# A minibinder for the strand edge of the thioesterase YbgC

The target is YbgC, a bacterial acyl-CoA thioester hydrolase. Its site combines the edge of a β-strand with a neighbouring helix and loops, and the binder is a 71-residue miniprotein.

Target sequence: MESNFTKVRVIYADTDAMGIVYHTNYIRWFELGRNELMRQMGLAYVDLEKLGLLLPLTRVACHYLAPAKYDHLVIIETSFDYIKRASMKFNSRIWDENRSKLLVEGYTIHACTSMEGKIRRMPKLLLELAEKYHINKGESYD

Starting binder sequence: MIIEFAFSPRNLRRAKRVYRRLARRFGLDEPDSGVRARLEPDGTVVLAIRQELYDEAALQEIYASLARAAQ

This is the structural model for those sequences.
């Protein structure tokens, strides 16, 4: 199972007036981790766009276990859960800098669509990645 | 678009009180609110929210209240 680990420092802009990290910031950190994992695997989102495909987000789940705090380092851990015919799921975790305390865990689910938002089949290159790394694919229809 | 906020409160009465306050302010109990609450077997409370029905300030207030209740 391949995972990406990306380090980020929490800055004032990340927090609200109460010192709590904005929920949108965790969603942005999940995206950063997905982008870095895809880059790590030799995939670029621009290659999907060349095929006329997008991976819009359909669900985000965030389980907040402990707060992230200003000027602390956090570690964003991202891995693939599944890559199916028309959808895929990433698992995401956010740790303190030593990866000893889990702050947030969750996932994102994505549809594969045309530029116009119509559901499309996952491209062969992603399905081949799932085979190479034993990522759960569900049942194949080809 | 569904956003799920989940928390595992040490005090379920406190979590329910916070939820009721938010529900009154934002109409979260209304049939068309786009919010569903569930209680997991391990005591985790989950809110599944249709994001498009709420602005960012409302979502942040809901999240922050739940985050505080989890402490």
């Amino acid at each position: 199972m391949e995972s990406n680990f990306t380090k980020v420092r929490v800055i004032y802009a990340d927090t609200d007036a109460m010192g709590i990290v904005y929920h949108t910031n965790y969603i942005r950190w999940f995206e950063l981790g997905r982008n870095e994992l895809m880059r790590q695997m030799g995939l670029a989102y621009v290659d999907l766009e060349k095929l006329g495909l997008l991976l819009p987000l359909t669900r985000v789940a965030c389980h907040y276990l402990a707060p992230a705090k200003y000027d602390h380092l956090v570690i964003i851990e991202t891995s693939f859960d599944y890559i199916k015919r028309a959808s895929m799921k990433f698992n995401s975790r956010i740790w303190d800098e030593n990866r000893s305390k889990l702050l947030v865990e969750g996932y994102t689910i994505h549809a594969c669509t045309s530029m116009e938002g119509k559901i499309r089949r996952m491209p062969k290159l992603l399905l081949e990645l799932a085979e190479k790394y034993h990522i759960n694919k569900g049942e194949s229809y080809d | 678009m569904i956003i799920e906020f989940a928390f595992s409160p040490r005090n379920l009465r406190r979590a329910k009180r916070v939820y009721r306050r938010l529900a009154r302010r934002f109409g979260l109990d209304e049939p068309d609110s786009g919010v569903r609450a569930r209680l997991e077997p391990d005591g985790t409370v989950v809110l599944a929210i249709r994001q498009e029905l709420y602005d960012e300030a409302a979502l942040q207030e809901i999240y922050a209240s739940l985050a505080r209740a989890a402490q």

All structures and outcomes here are computed, so treat them as plausible predictions that no experiment has checked.

In the starting design, the binder's first strand pairs with target residues T58 to Y64 through backbone hydrogen bonds. The binder's second helix lies alongside, against target I20, Y22, H23 and Y26. Each step edits the reference, meaning the best design so far, and is compared with it. Edits always refer to binder residues.

## The paired strand and its flanking helix

Step 1 combines E4M and Q60E. Binder E4 forms a salt bridge with target R59, rests on A61, and pairs its backbone with V60 and C62. Binder Q60 hydrogen-bonds to target D16 and H23 and leans on Y22. In this variant, the binder's predicted hold on the target is weaker, and the model cannot place it reliably. Methionine cannot make the salt bridge, which may matter, but the edits are not separated.

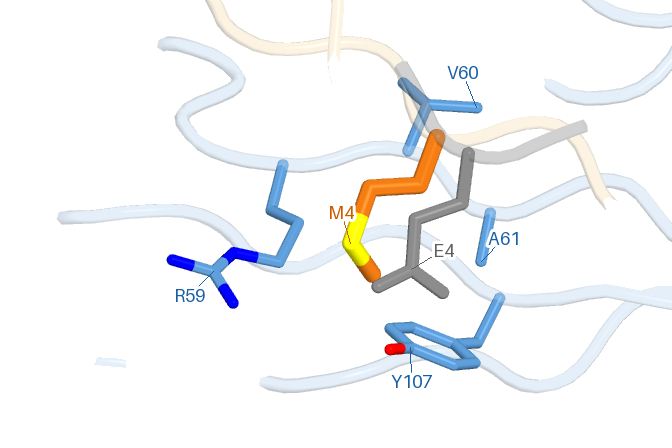
E4M beside target R59, V60, A61 and Y107, with the old side chain gray, the new one orange and target residues blue. In every panel, a dashed line is a polar contact in that particular model; a bond that most other predictions lack is treated as absent in the text.

Step 2 makes A6F, F7Y and E56N. Binder A6 pairs with the backbone of target C62 and Y64 and touches H63. Binder F7 only grazes target H63 and Y64, as E56 does H23 and T24. According to the structural model, these edits decrease binding. No dependable pose emerges, so the contacts cannot tell us which edit is responsible.

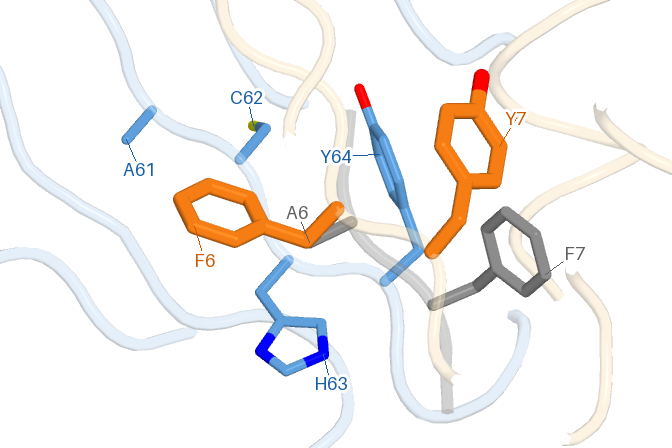
A6F and F7Y near target A61, C62, H63 and Y64.

Step 3 is F5K, at a binder residue whose ring lies against target H23. Following this edit, the complex is predicted to be less stable, and its geometry becomes uncertain. A flexible, charged lysine is probably a poor substitute for a flat, nonpolar surface against the histidine.

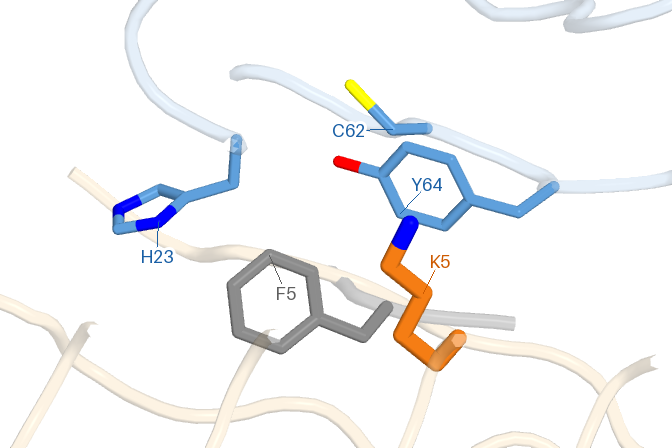
F5K, overlaid on the earlier design's pose, with target H23, C62 and Y64.

Step 4 brings together I2V, A6E and Q60F. Binder I2 pairs with the backbone of target T58 and V60 and lies against R59. A6 still sits by target H63, and Q60 still bonds to target D16 and H23. In this variant, the modelled hold is weaker, with no trustworthy placement. Phenylalanine gives up the glutamine's hydrogen bonds and valine offers less surface than isoleucine, but any of the edits could contribute.

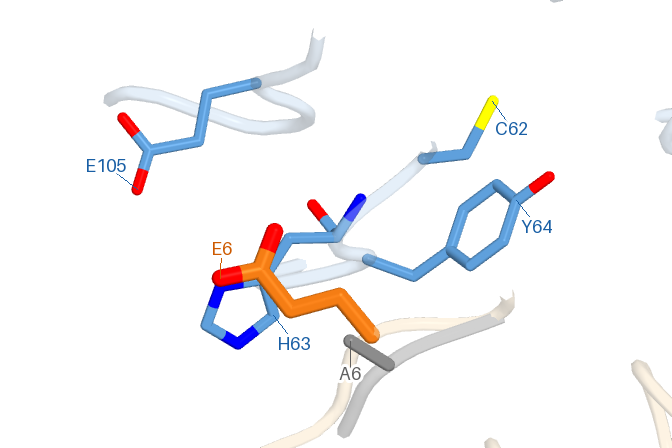
A6E, overlaid on the earlier design's pose, with target C62, H63, Y64 and E105.

## Around the target's histidines

Step 5 makes S8T and Y63F. Binder S8, in the loop after the strand, hydrogen-bonds to target H63. Binder Y63, on the helix, nestles among target I20, H23, Y26 and Y64. According to the model, the pair increases binding, and this variant becomes the reference. Both new residues keep their predecessors' partners, so the contacts do not explain the gain. Shedding a hydroxyl may suit this largely nonpolar patch, or threonine may steady the loop.

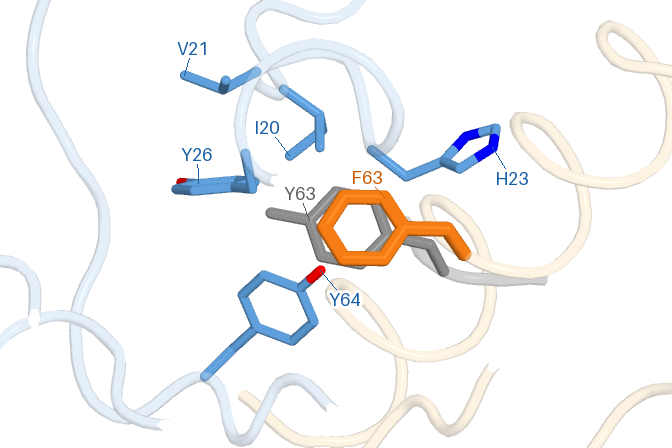
Y63F among target I20, V21, H23, Y26 and Y64.

Step 6 combines E4K with F63Y. Binder E4 is bridged to target R59, and F63 occupies the patch around target I20 and H23. Following these edits, the predicted complex is much less stable, and no convincing pose remains. Lysine would put a positive charge beside the arginine, a natural suspect, although the restored tyrosine may share in the loss.

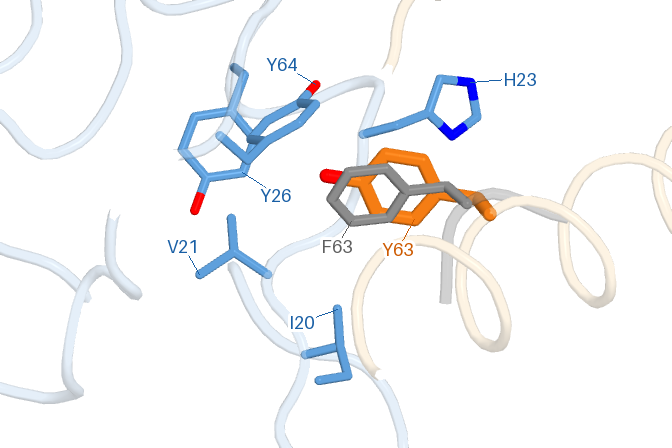
F63Y, overlaid on the earlier design's pose, with target I20, V21, H23, Y26 and Y64.

Step 7 changes the binder's salt-bridging glutamate alone, with E4S. In the E4S variant, the predicted hold is weaker. Serine keeps the backbone bonds to target V60 and C62 and the contact with A61, but the bridge to R59 is gone. This suggests that the charge pair adds something beyond the strand pairing.

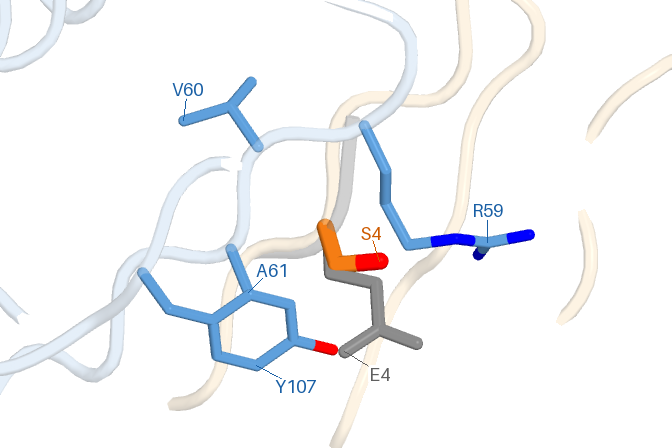
E4S with target R59, V60, A61 and Y107.

Step 8 is L59R, where the binder's leucine rests on target H23. According to the model, L59R decreases binding. The arginine lies against target T24 instead, and its surroundings rearrange. Binder F5 gains target I27 and binder Y54 reaches H23 and T24. Meanwhile, binder I3 leaves target V60, E56 leaves T24, and Q60 loses its bond to D16. The new contacts apparently do not repay those lost.

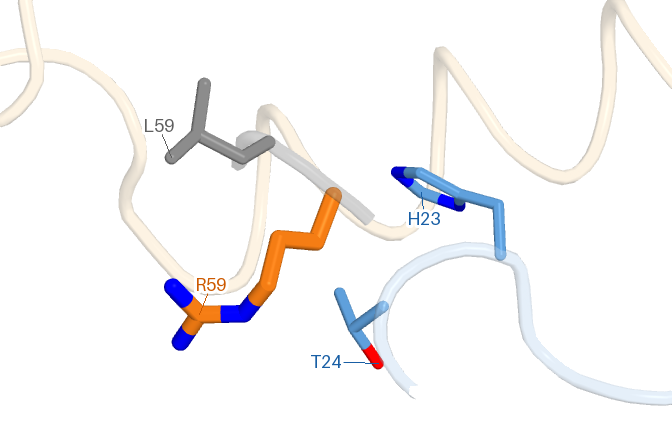
L59R beside target H23 and T24.

## Along the strand edge

Step 9 is M1P. The binder's N-terminal methionine spreads over target L57, T58, R59 and V60. Following M1P, the complex is predicted to be about as stable as before, and the reference stays. Proline touches only target T58, so the methionine's wider reach seems to contribute little.

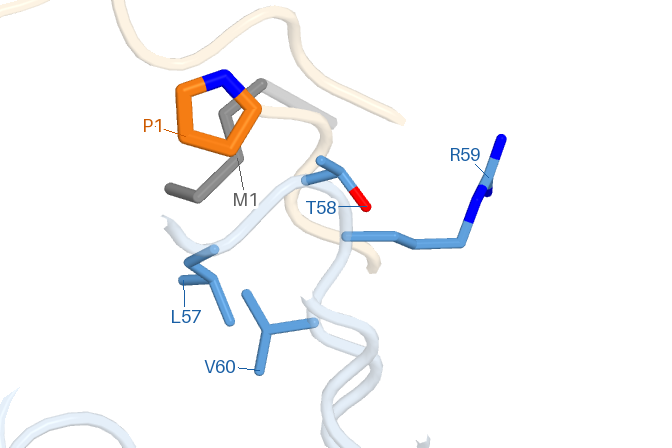
M1P with target L57, T58, R59 and V60.

Step 10 is A6L, at the binder alanine that pairs with target C62 and Y64 and touches H63. In the A6L variant, the computed hold is stronger, and the edit is carried forward. Leucine keeps the same partners and may cover the histidine more fully. Elsewhere, binder E4 gains a hydrogen bond to target Y107 and binder Q71 gains one to Y64, while binder E56 slips off T24. Part of the benefit could therefore be indirect.

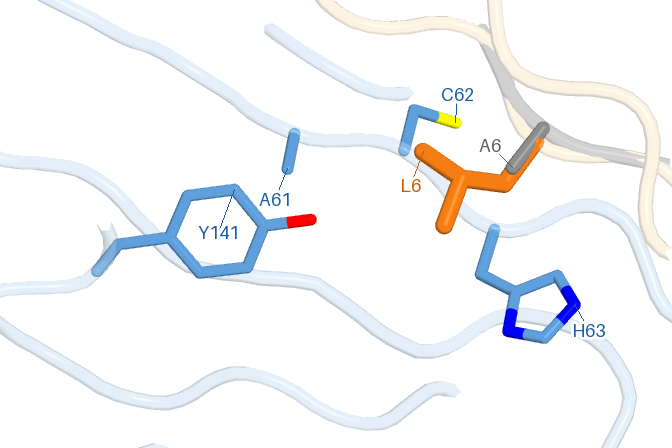
A6L with target A61, C62, H63 and Y141.

Step 11 is E4R, replacing the binder glutamate that now engages both R59 and Y107 on the target. According to the model, E4R sharply decreases binding and leaves the pose unresolved. Repulsion from target R59 is the likely reason. It fits the series: variants with a neutral residue here fall back, and those with a positive one fall much further, though only serine and arginine are tried alone.

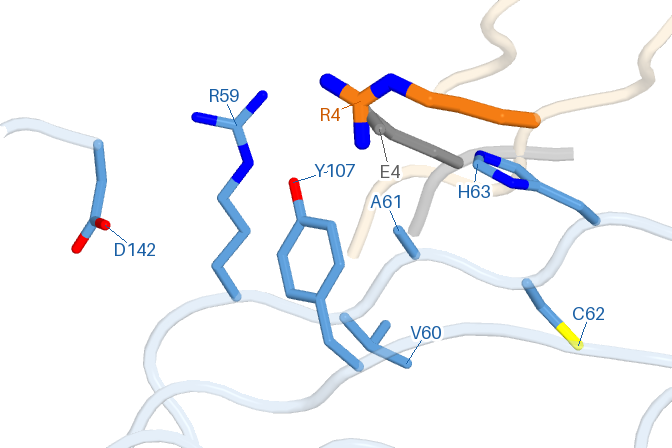
E4R with target R59, V60, A61, C62, H63, Y107 and D142.

## The start of the target helix and the adjoining strand

Step 12 makes L6S, F7K and Q60E. Binder L6 lies on target H63 and F7 on target Y64, while Q60 bonds to target D16 and H23 and touches Y22. Following these edits, the predicted complex is more stable, and all three enter the reference.

The pose shifts. Binder S6 keeps the strand pairing and adds hydrogen bonds to target H63 and the C62 backbone, while K7 only brushes H63 and Y64. Binder E60 lies against target Y22 and H23 and bonds to both the backbone and side chains of H23 and T24. A carboxylate suits the start of a helix, where backbone NH groups are often free. Binder E56 also gains a salt bridge to target R28, F5 reaches Y64, and I3 moves from V60 to I27. The binder's E4–Y107 and L59–H23 contacts with the target disappear. No edit can take sole credit, and Q60E was also in the losing variant of step 1, so its company matters.

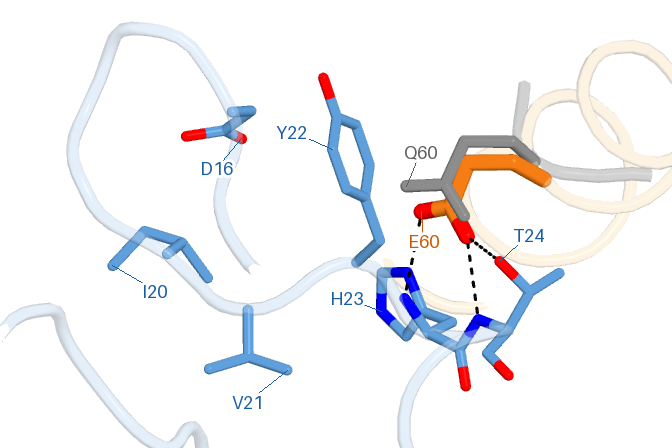
Q60E with target D16, I20, V21, Y22, H23 and T24.

Step 13 is I2R. Binder I2 pairs with target T58 and V60 and lies along R59. In the I2R variant, the predicted hold is far weaker, and the binder has no well-defined position. Isoleucine favors β-strands and can cover the nonpolar stem of target R59, whereas arginine probably brings like charges together.

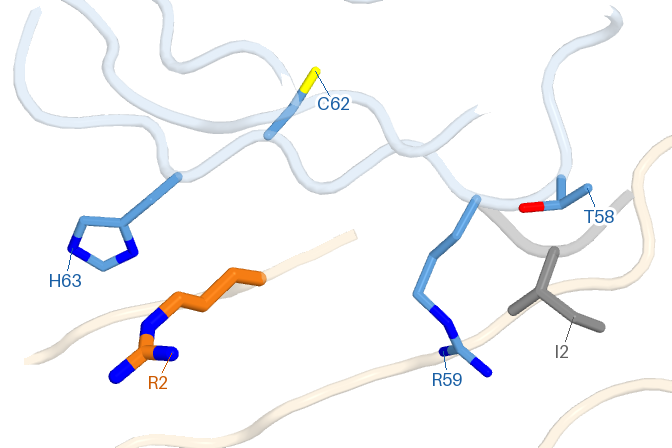
I2R, overlaid on the earlier design's pose, with target T58, R59, C62 and H63.

Step 14 is F5M, at the binder ring that now touches both H23 and Y64 of the target. According to the model, F5M greatly decreases binding, with no reliable pose. Since lysine also fared poorly and methionine is nonpolar, the position appears to need the ring's shape as well as its hydrophobicity.

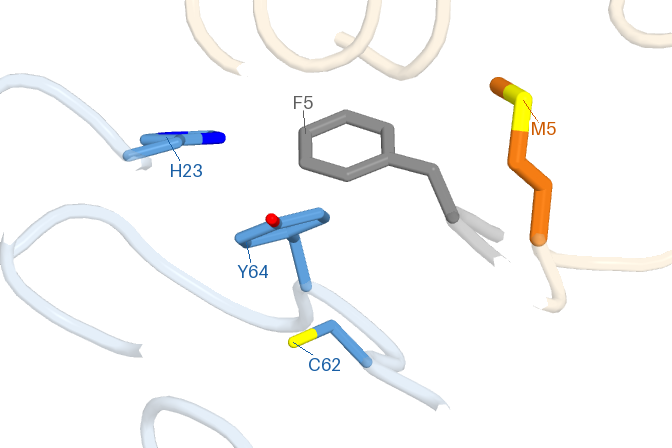
F5M with target H23, C62 and Y64.

Step 15 is A67I, at a binder helix alanine that touches target H23. Following A67I, the complex is predicted to be much more stable, and this variant becomes the reference. Isoleucine keeps H23 and extends to target Y64, while binder E56 gains a hydrogen bond to T24. The larger side chain probably fills space that alanine left open by the two rings.

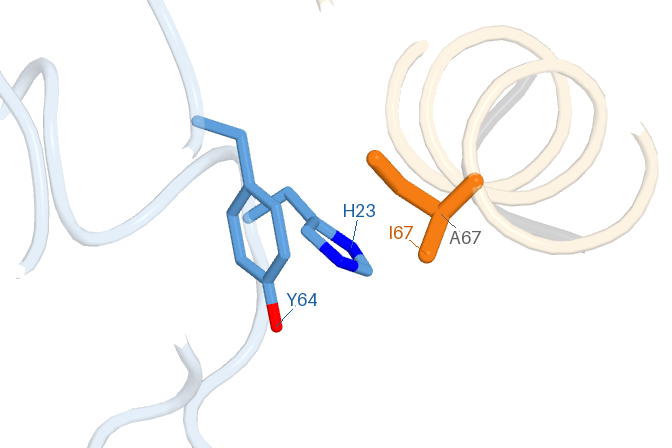
A67I beside target H23 and Y64.

Step 16 combines M1L, I3L and A64N. Binder M1 covers target L57, T58 and V60, I3 rests on target I27, and A64 just skims target H23. In this variant, the modelled hold is far weaker, and the placement is uncertain. Leucine favors strands less than isoleucine, and asparagine favors helices less than alanine, but the cause is not isolated.

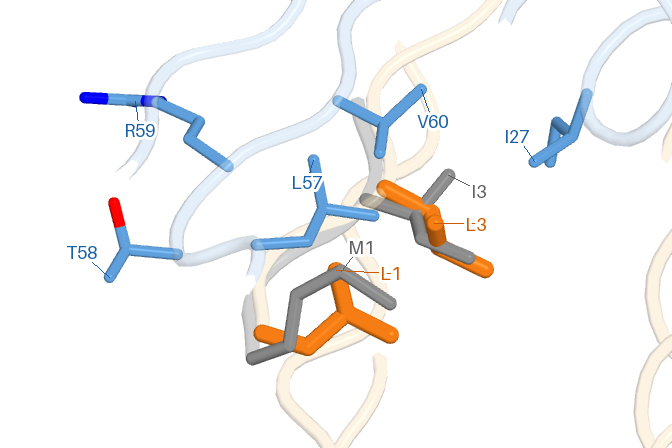
M1L and I3L with target I27, L57, T58, R59 and V60.

## What this surface asks of a binder

The best design is the one from step 15, carrying A6S, F7K, S8T, Q60E, Y63F and A67I. Its interface is modelled with confidence, and it is predicted to bind far better than the starting design.

Final binder sequence: MIIEFSKTPRNLRRAKRVYRRLARRFGLDEPDSGVRARLEPDGTVVLAIRQELYDEAALEEIFASLIRAAQ

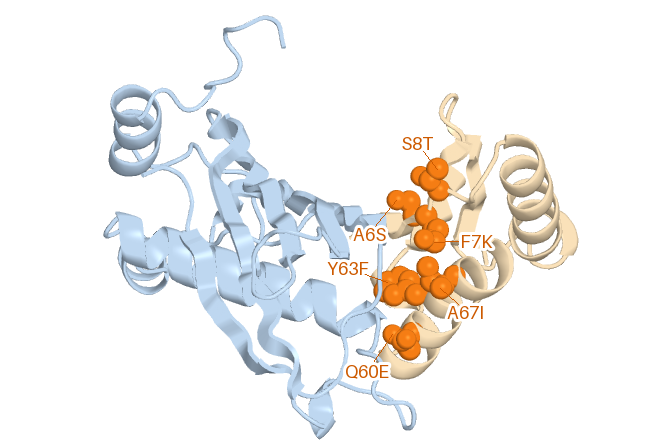
The final complex, with the target pale blue, the binder pale orange and side chains that differ from the start as orange spheres.

The predictions favor a binder strand paired with target T58 to Y64 through positions 2, 4 and 6. Next to target R59, they favor isoleucine at binder position 2 and glutamate at 4. Position 6 accommodates leucine or, with accompanying edits, serine against target H63, and position 1 tolerates proline.

Around target H23, I27 and Y64, they favor close nonpolar packing, with phenylalanine at binder position 5 and isoleucine at 67 best supported. Binder I3 and F63 complete that surface, though neither is tested alone. Binder E60 at the start of the target helix and E56 by target T24 and R28 supply polar anchors, also without separate tests.

The changes to avoid, by these predictions, are a positive charge at binder position 2 or 4, loss of the salt bridge to target R59, arginine at binder position 59, and a flexible chain in place of the binder's F5 ring.